# A nanobody against a phosphatase-like domain from Methylobacillus

A glutamate projects from a helix on the target, with a second glutamate beside it and a short strand nearby. The target is the beta-lactamase hydrolase-like protein phosphatase-like domain-containing protein from Methylobacillus, or possibly one domain of it, and the binder is a nanobody. All structures and binding outcomes here come from computation, and none has been measured.

Target sequence: MTLTTNTFSDKFSSCPQLTVEQVADAAAAGFKTIINNRPDGEGGAEQPRSEDIRQAAEAHGLRYVHIPVVPGQMTPAQVEELAALLPSLPTPILGFCKLGTRAVNIYQQALARSPQS

Starting nanobody: QVQLQESGGGLVQPGGSLRLSCAASGSLSSPEYVGWYRQAPGKQREPVAISLDPSSGIYAEPVKGRFTISRDNAQNKVYLQMNSLKPEDTAVYYCWLFNREAGKFSWGQGTQVTVSS

The predicted pose of the binder on its target:
């Protein structure tokens, strides 16, 4: 079975935790960037490591960004970090965490603050 | 407080090369993102390159294959190697750093790069 995503816009979709295998599905679906908003170790030993997702993403020609957000503890600094990156990241973007919610929330806030300086 | 000072700008002919350097004043105590923006006359400041870690960079499409960002965290320096320069690369180039611990950007004063015959 392939990848199921929640489309926020033509530039951004979210999903739950990606597997290493699903990175190929993201590439096939046309995504150009993967953003991982999940801290390593949050789901224990069964959670894919950020490094493994990164290697798969790069193998398929996708950009990869890891901005880990602890549930319920998103900070303004993390929002500004994504806002600084968004002008450079190729779209469409696939953001994930455990359930996808953090990915959508940080993206929405970063869009509102994206710098034009 | 981290202060940034750029150097290495100047006048260069089309096809030439320049290496920009950015010295950070102070110890980098945690992973930081570093990058370069540029602003051409009459245009908005735009991203050029971002280093997420010492081994990876994200480049704007117009500079891919020609520019290389690198950094030396031990010496608190960031570099931008610019090859095959074109008149369209003429701009003020700004070094920036995002301190993930403090949640703050630091920007340099900018260095002029002029590509002209």
């Amino acid at each position: 079975m392939t990848l199921t995503t929640n489309t926020f816009s033509d530039k951004f979709s979210s999903c739950p935790q990606l597997t290493v295998e699903q990175v190929a599905d993201a590439a096939a679906a046309g995504f150009k960037t993967i953003i991982n908003n999940r801290p390593d170790g949050e789901g224990g030993a069964e959670q894919p490591r950020s490094e493994d997702i990164r290697q798969a993403a790069e193998a398929h020609g996708l950009r990869y960004v890891h901005i880990p957000v602890v549930p319920g503890q998103m900070t303004p600094a993390q929002v500004e970090e994504l806002a600084a990156l968004l002008p450079s990241l190729p779209t469409p973007i696939l953001g994930f965490c455990k359930l996808g919610t953090r990915a959508v929330n940080i993206y929405q806030q970063a869009l509102a603050r994206s710098p034009q300086s | 407080q981290v202060q940034l000072q750029e150097s290495g700008g100047g006048l260069v002919q089309p096809g030439g090369s320049l290496r920009l350097s950015c010295a950070a004043s102070g110890s980098l105590s945690s992973p930081e993102y570093v990058g370069w923006y540029r602003q051409a006359p009459g245009k908005q400041r735009e991203p050029v390159a971002i280093s997420l870690d010492p081994s990876s960079g994200i480049y704007a499409e117009p500079v891919k294959g020609r520019f290389t960002i690198s950094r030396d965290n031990a010496q608190n320096k960031v570099y931008l190697q610019m090859n095959s320069l074109k008149p369209e690369d003429t701009a003020v180039y700004y070094c920036w750093l995002f301190n993930r611990e403090a949640g703050k950007f630091s920007w340099g004063q900018g260095t002029q790069v002029t590509v002209s015959s």

Residues are numbered sequentially along each chain, with no antibody numbering scheme. The projecting glutamate is target E81, which meets binder Y33 in CDR1 and F98 and R100 in CDR3. Binder F105 rests against target E80 and A84, while binder P47 and I50 meet target P87 and S88, respectively. Each round tests one mutation on the baseline, the best design so far.

## Around target E81

What does F98W do in CDR3? The modelled interface deteriorates. Binder F98 packs against target E80 and E81, but with tryptophan the model finds no reliable pose. The starting design may not readily accommodate the larger ring, and it remains the baseline.

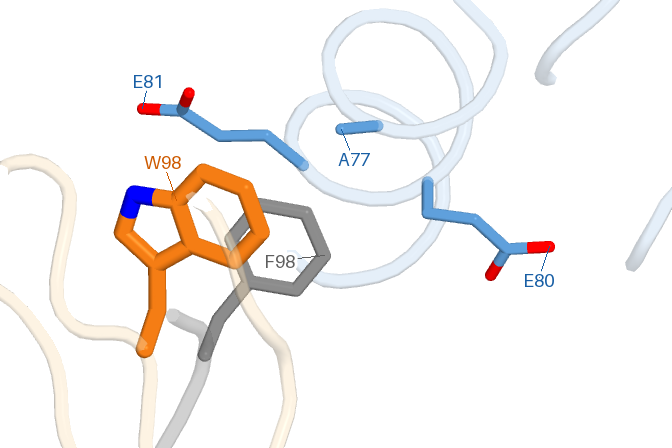
F98W near target A77, E80 and E81, with the old side chain in gray, the new one in orange and target residues in blue. Each close-up shows one of several predicted models, with close polar atoms joined by dashes; the text counts only contacts that most of the models share.

How does Y33Q fare in CDR1? It is predicted to be deleterious. Binder Y33 both hydrogen-bonds to target E81 and lies against it, whereas the variant's placement is uncertain. Glutamine can donate a hydrogen bond, but probably lacks the reach and rigidity of tyrosine.

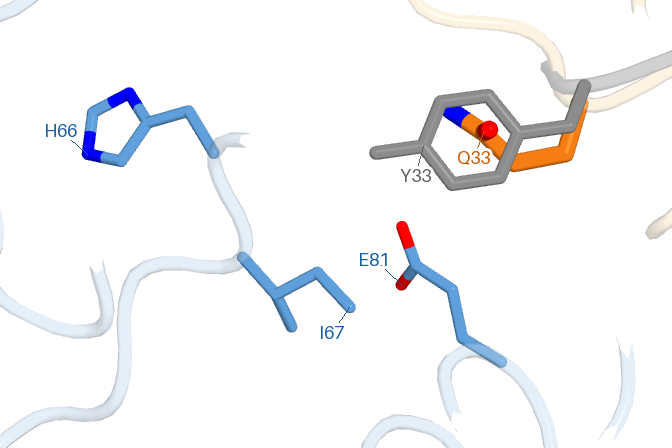
Y33Q laid onto the earlier pose, with target H66, I67 and E81.

What follows from R100H in CDR3? The modelled interaction gets weaker. Binder R100 packs along target E81 and forms a salt bridge with it, and histidine yields no dependable complex. Being shorter and mostly uncharged, it is probably a poor partner for that carboxylate.

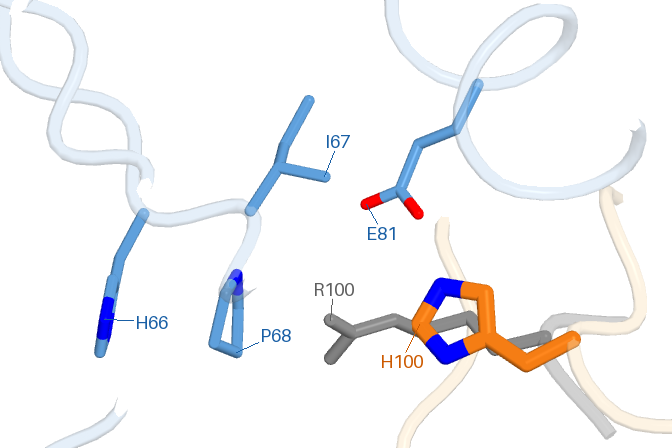
R100H laid onto the earlier pose, with target H66, I67, P68 and E81.

What about F98Y? This variant is less likely to bind, by the model, and has no well-defined pose. The mutation only adds a hydroxyl to the ring that meets target E80 and E81, so the contacts offer no clear explanation. The starting design is still the baseline.

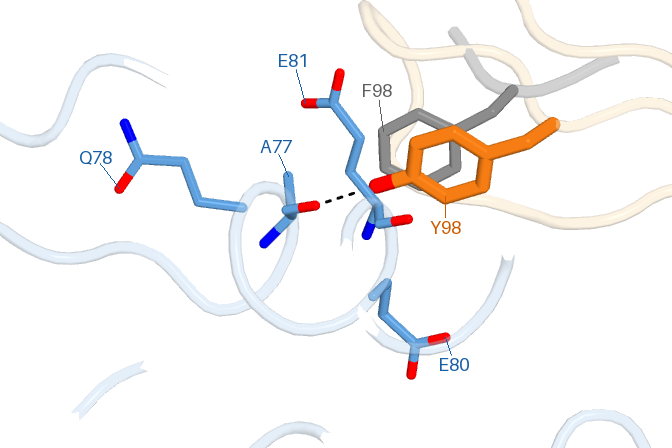
F98Y with target A77, Q78, E80 and E81.

## CDR2 and the target strand

How does the design respond to L52I in CDR2? The mutation is predicted to be neutral and is not kept. Leucine only grazes target L85, and isoleucine grazes target Y64 and L85, so little seems to depend on the difference in branching. Binder D53 also comes close to target E58, a pairing of like charges.

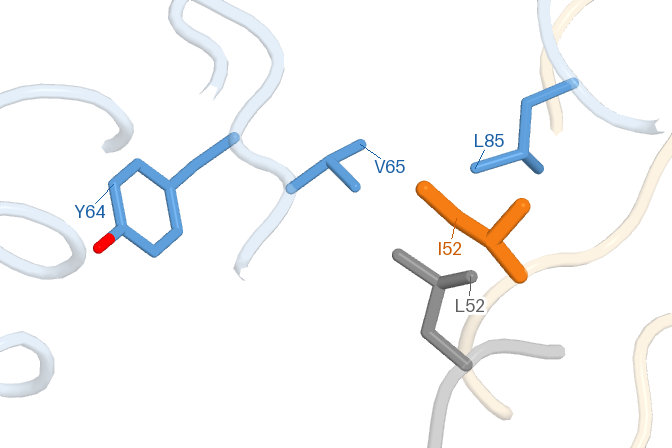
L52I with target Y64, V65 and L85.

What happens with S56Q, further along the loop? The modelled interface improves, and this becomes the baseline. Serine has no consistent partner, whereas glutamine packs against target Y64 and hydrogen-bonds to its backbone. The longer side chain plausibly lets an amide reach the target strand.

Elsewhere, binder L52 gains packing with target V65, and binder I58 with target L89. Binder P47 loses its contact with target P87, as does binder F98 with target E80.

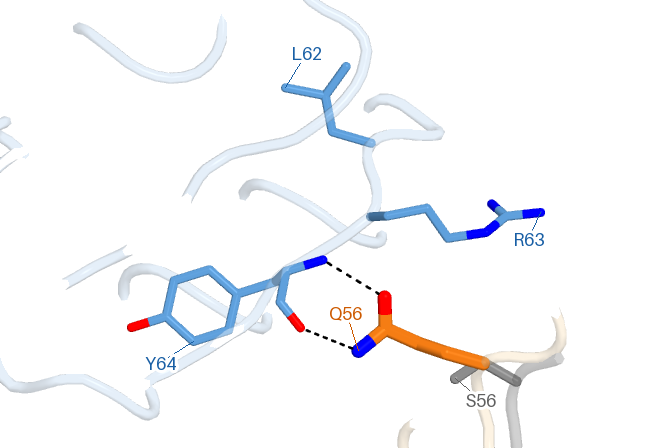
S56Q with target L62, R63 and Y64, the old binder laid onto the new pose.

Next door, what is the effect of S55A? The modelled interaction gets weaker, so the serine stays. It lightly touches target R54 and E58, while alanine makes no lasting contact, and binder I50 also loses its packing with target S88. A hydroxyl probably suits those charged neighbours better than a bare methyl group.

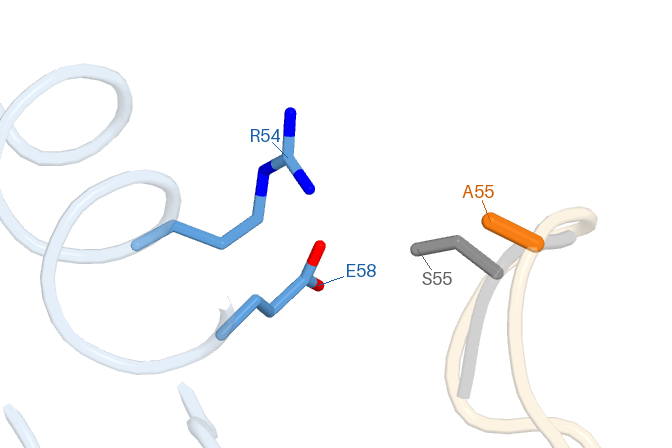
S55A with target R54 and E58.

Where does G57T, also in CDR2, lead? It is predicted to be beneficial and joins S56Q in the baseline. Both glycine and threonine hydrogen-bond through their backbone to target R63, so no new side-chain contact explains the gain. Threonine may instead steady the loop by restricting its backbone. Binder P47 regains target P87, while binder L52 loses its packing with target V65 and L85.

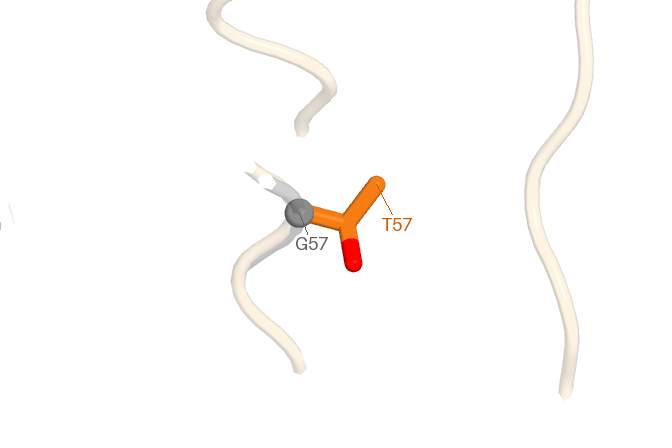
G57T, with no target residue close enough to be drawn.

## The three loops across the site

What does Y33F do? The modelled interface deteriorates sharply. In this baseline, binder Y33 hydrogen-bonds to target E81 and packs against E81 and L85. Phenylalanine keeps the ring but removes the hydroxyl, and no trustworthy pose emerges. Together with Y33Q, this suggests that the position needs a hydrogen-bond donor held at the tip of a ring.

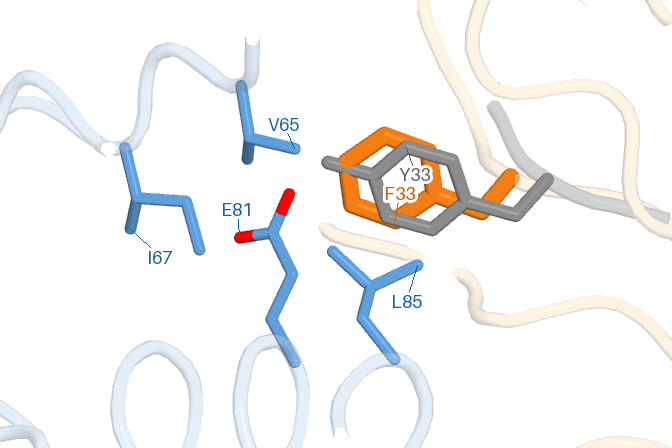
Y33F with target V65, I67, E81 and L85.

How does F98W fare on the present baseline? This time it is predicted to be neutral, and it is not adopted. Tryptophan packs against target E80 and E81 just as phenylalanine does, although binder R100 loses its packing with E81. The two CDR2 mutations may hold the complex well enough to tolerate the larger ring. A mutation's effect can therefore depend on the design that receives it.

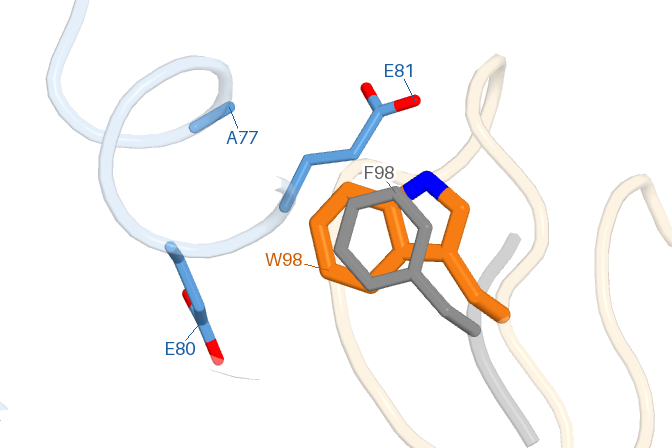
F98W on the later baseline, with target A77, E80 and E81.

What comes of R100F? The design is far less likely to bind, by the model, and its position on the target is unresolved. Phenylalanine offers packing surface but cannot reproduce the arginine's salt bridge to target E81, which points to a need for charge.

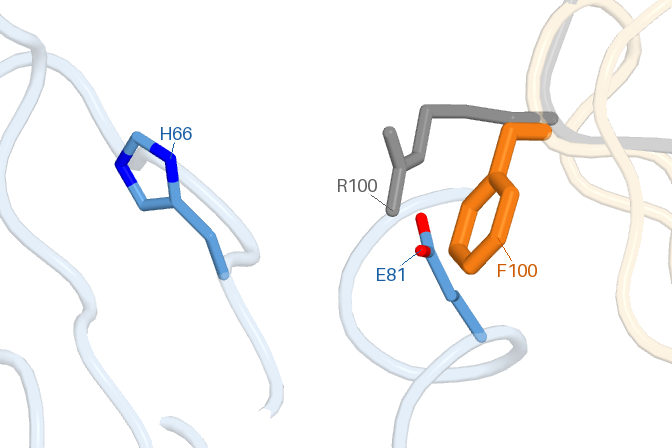
R100F laid onto the earlier pose, with target H66 and E81.

Back in CDR2, what does Q56M change? The modelled interaction gets much weaker, and no convincing complex forms. Methionine is about as long as glutamine but has no amide to bond with the backbone of target Y64. Serine is polar but short, so the position appears to reward reach and hydrogen bonding together.

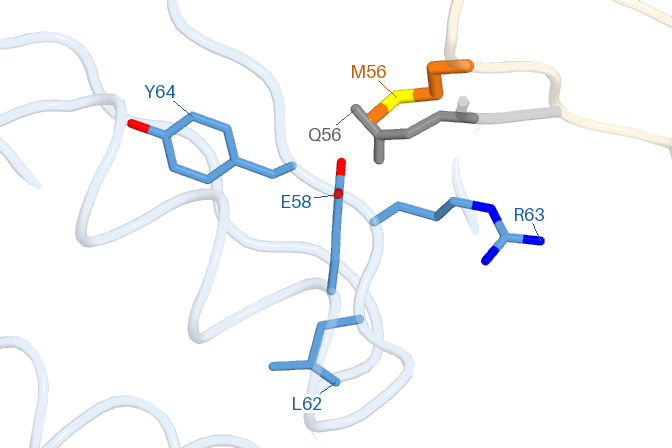
Q56M with target E58, L62, R63 and Y64.

And R100D in CDR3? It is predicted to be strongly deleterious, with no settled binding mode. Aspartate replaces the positive partner of target E81 with a short, negative side chain. That would remove the salt bridge and could add repulsion.

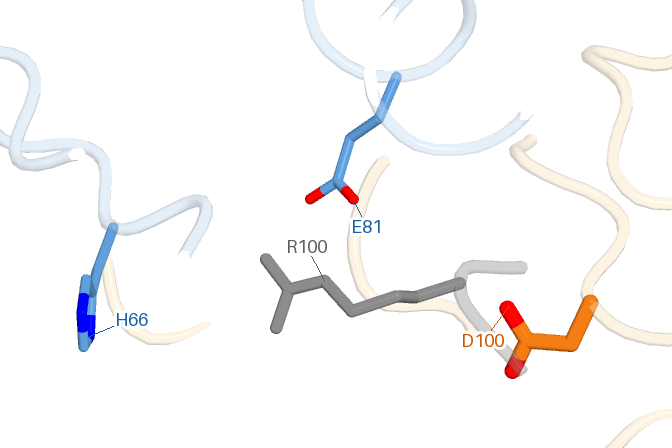
R100D laid onto the earlier pose, with target H66 and E81.

What is the result of I50Y in CDR2? The modelled interface deteriorates markedly. Binder I50 packs against target S88, and with tyrosine the model cannot place the nanobody with confidence. The long, rigid ring may crowd the target helix. The baseline still carries only S56Q and G57T.

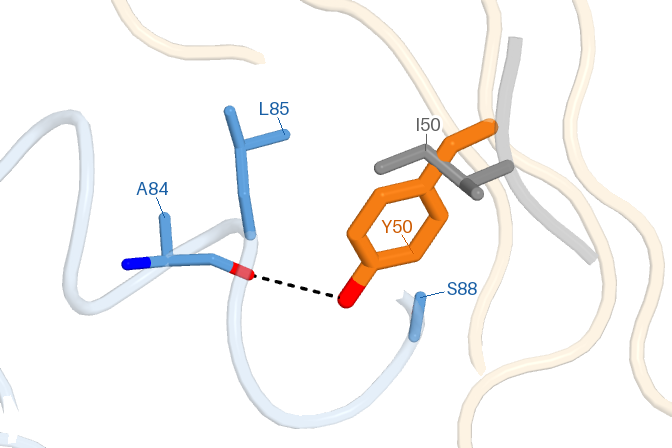
I50Y with target A84, L85 and S88.

## The helix face and its borders

How does F105R in CDR3 turn out? The modelled interface improves greatly, and the mutation enters the baseline. In the preceding design, phenylalanine packs against target A84 and P115. Arginine gives up P115, keeps A84 and forms a salt bridge with target E80. Its hydrocarbon stem can cover the alanine while its charged tip meets the glutamate, which probably accounts for much of the gain.

Packing also appears between binder P47 and target S88, binder L52 and target L85, and binder Q56 and target Y64.

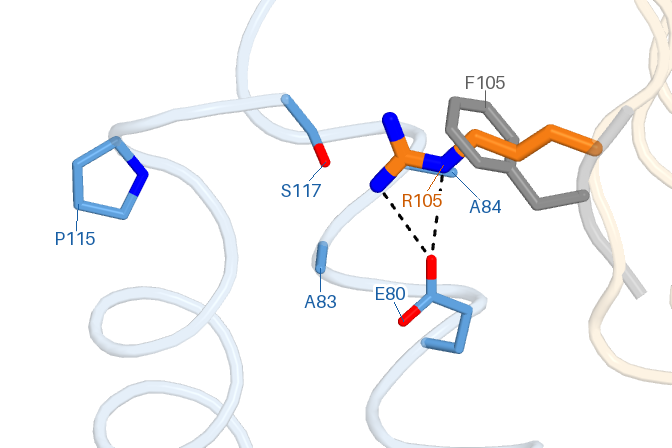
F105R with target E80, A83, A84, P115 and S117.

With that baseline, what does R100Q do? The variant is much less likely to bind, by the model, and lacks a credible pose. Besides its packing and salt bridge with target E81, binder R100 now hydrogen-bonds to the backbone of target H66. Glutamine is polar but shorter and uncharged, and presumably cannot serve both partners.

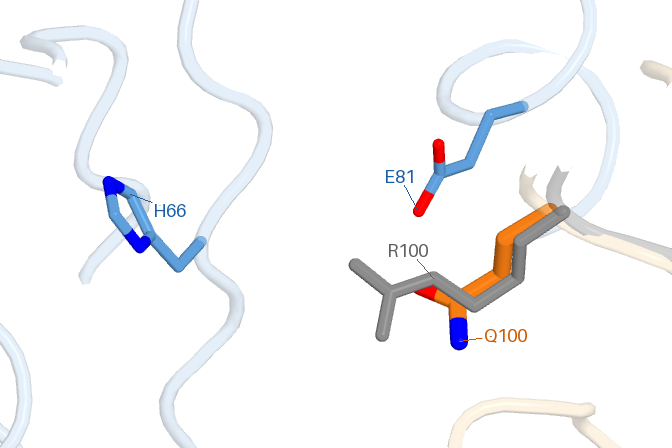
R100Q laid onto the earlier pose, with target H66 and E81.

What about A102R in the same loop? The modelled interface is essentially unchanged, and the mutation is left out. Alanine and arginine each just brush target A77, though binder W96 gains packing with target A84. The added charge finds no acidic partner, which may be why it brings no benefit.

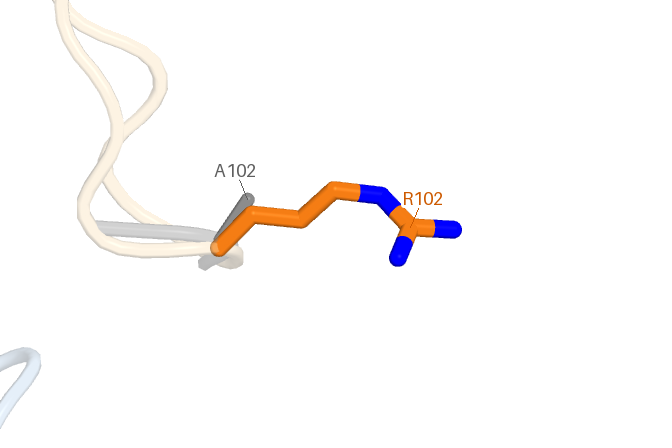
A102R, with no target residue close enough to be drawn.

How does R100Y fare? The modelled interaction gets far weaker, and the pose becomes uncertain. Tyrosine can pack and donate a hydrogen bond, but it has no positive charge for target E81 and may miss the backbone of target H66. Histidine, phenylalanine, aspartate and glutamine also lack that charge, so the same inference fits them all.

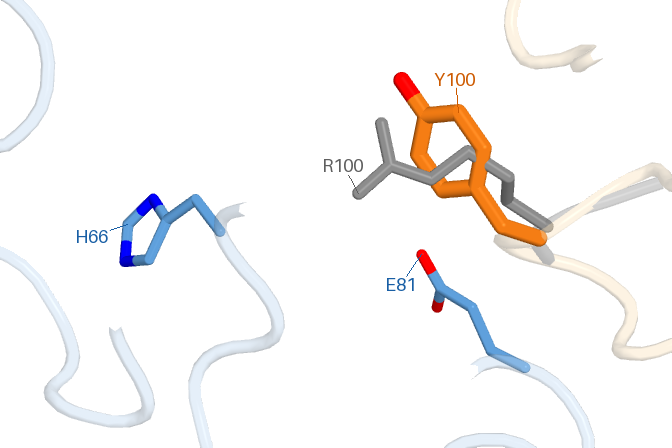
R100Y laid onto the earlier pose, with target H66 and E81.

In CDR2, what does I58G bring about? It is predicted to be deleterious and is not kept. Isoleucine packs against target R63, S88, L89 and P90, whereas glycine only skims R63. Binder L52 picks up target R63, V65 and L89, apparently without making up for the loss.

Binder P47 also loses target S88, binder F98 loses target A84, and the salt bridge from binder R105 to target E80 disappears. These distant changes suggest that the isoleucine helps seat the whole nanobody.

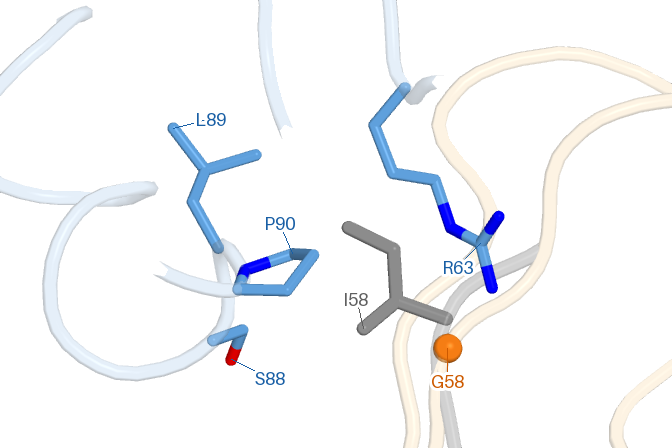
I58G with target R63, S88, L89 and P90.

## What the target wants

The best design carries S56Q, G57T and F105R. It has a confidently modelled interface and is predicted to be far more likely to bind than the starting nanobody.

Final nanobody: QVQLQESGGGLVQPGGSLRLSCAASGSLSSPEYVGWYRQAPGKQREPVAISLDPSQTIYAEPVKGRFTISRDNAQNKVYLQMNSLKPEDTAVYYCWLFNREAGKRSWGQGTQVTVSS

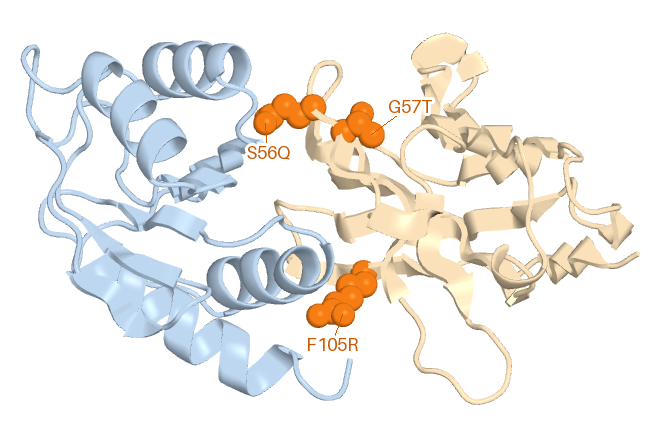
The whole final complex, with the target in pale blue, the binder in pale orange and the side chains that differ from the start as orange spheres.

At the target's glutamates, the predictions favor well-placed arginines: binder R100 for target E81 and the H66 backbone, and binder R105 for target E80. Binder Y33 appears to need both ring and hydroxyl to engage E81. Phenylalanine suits binder position 98, where tryptophan is at best neutral.

Along the target strand, they favor a long polar side chain at binder Q56 to reach the Y64 backbone, and threonine over glycine at binder position 57. Binder S55 is best kept, and in the final model it hydrogen-bonds to target R54 and E58. Around target S88, they favor aliphatic packing from binder I50 and I58.

The predictions argue against losing the charge at binder position 100, removing the polar groups at 33, 55 or 56, putting a bulky ring at 50, or stripping the side chain from 58. Extra positive charge is expected to help only where it meets an acidic partner.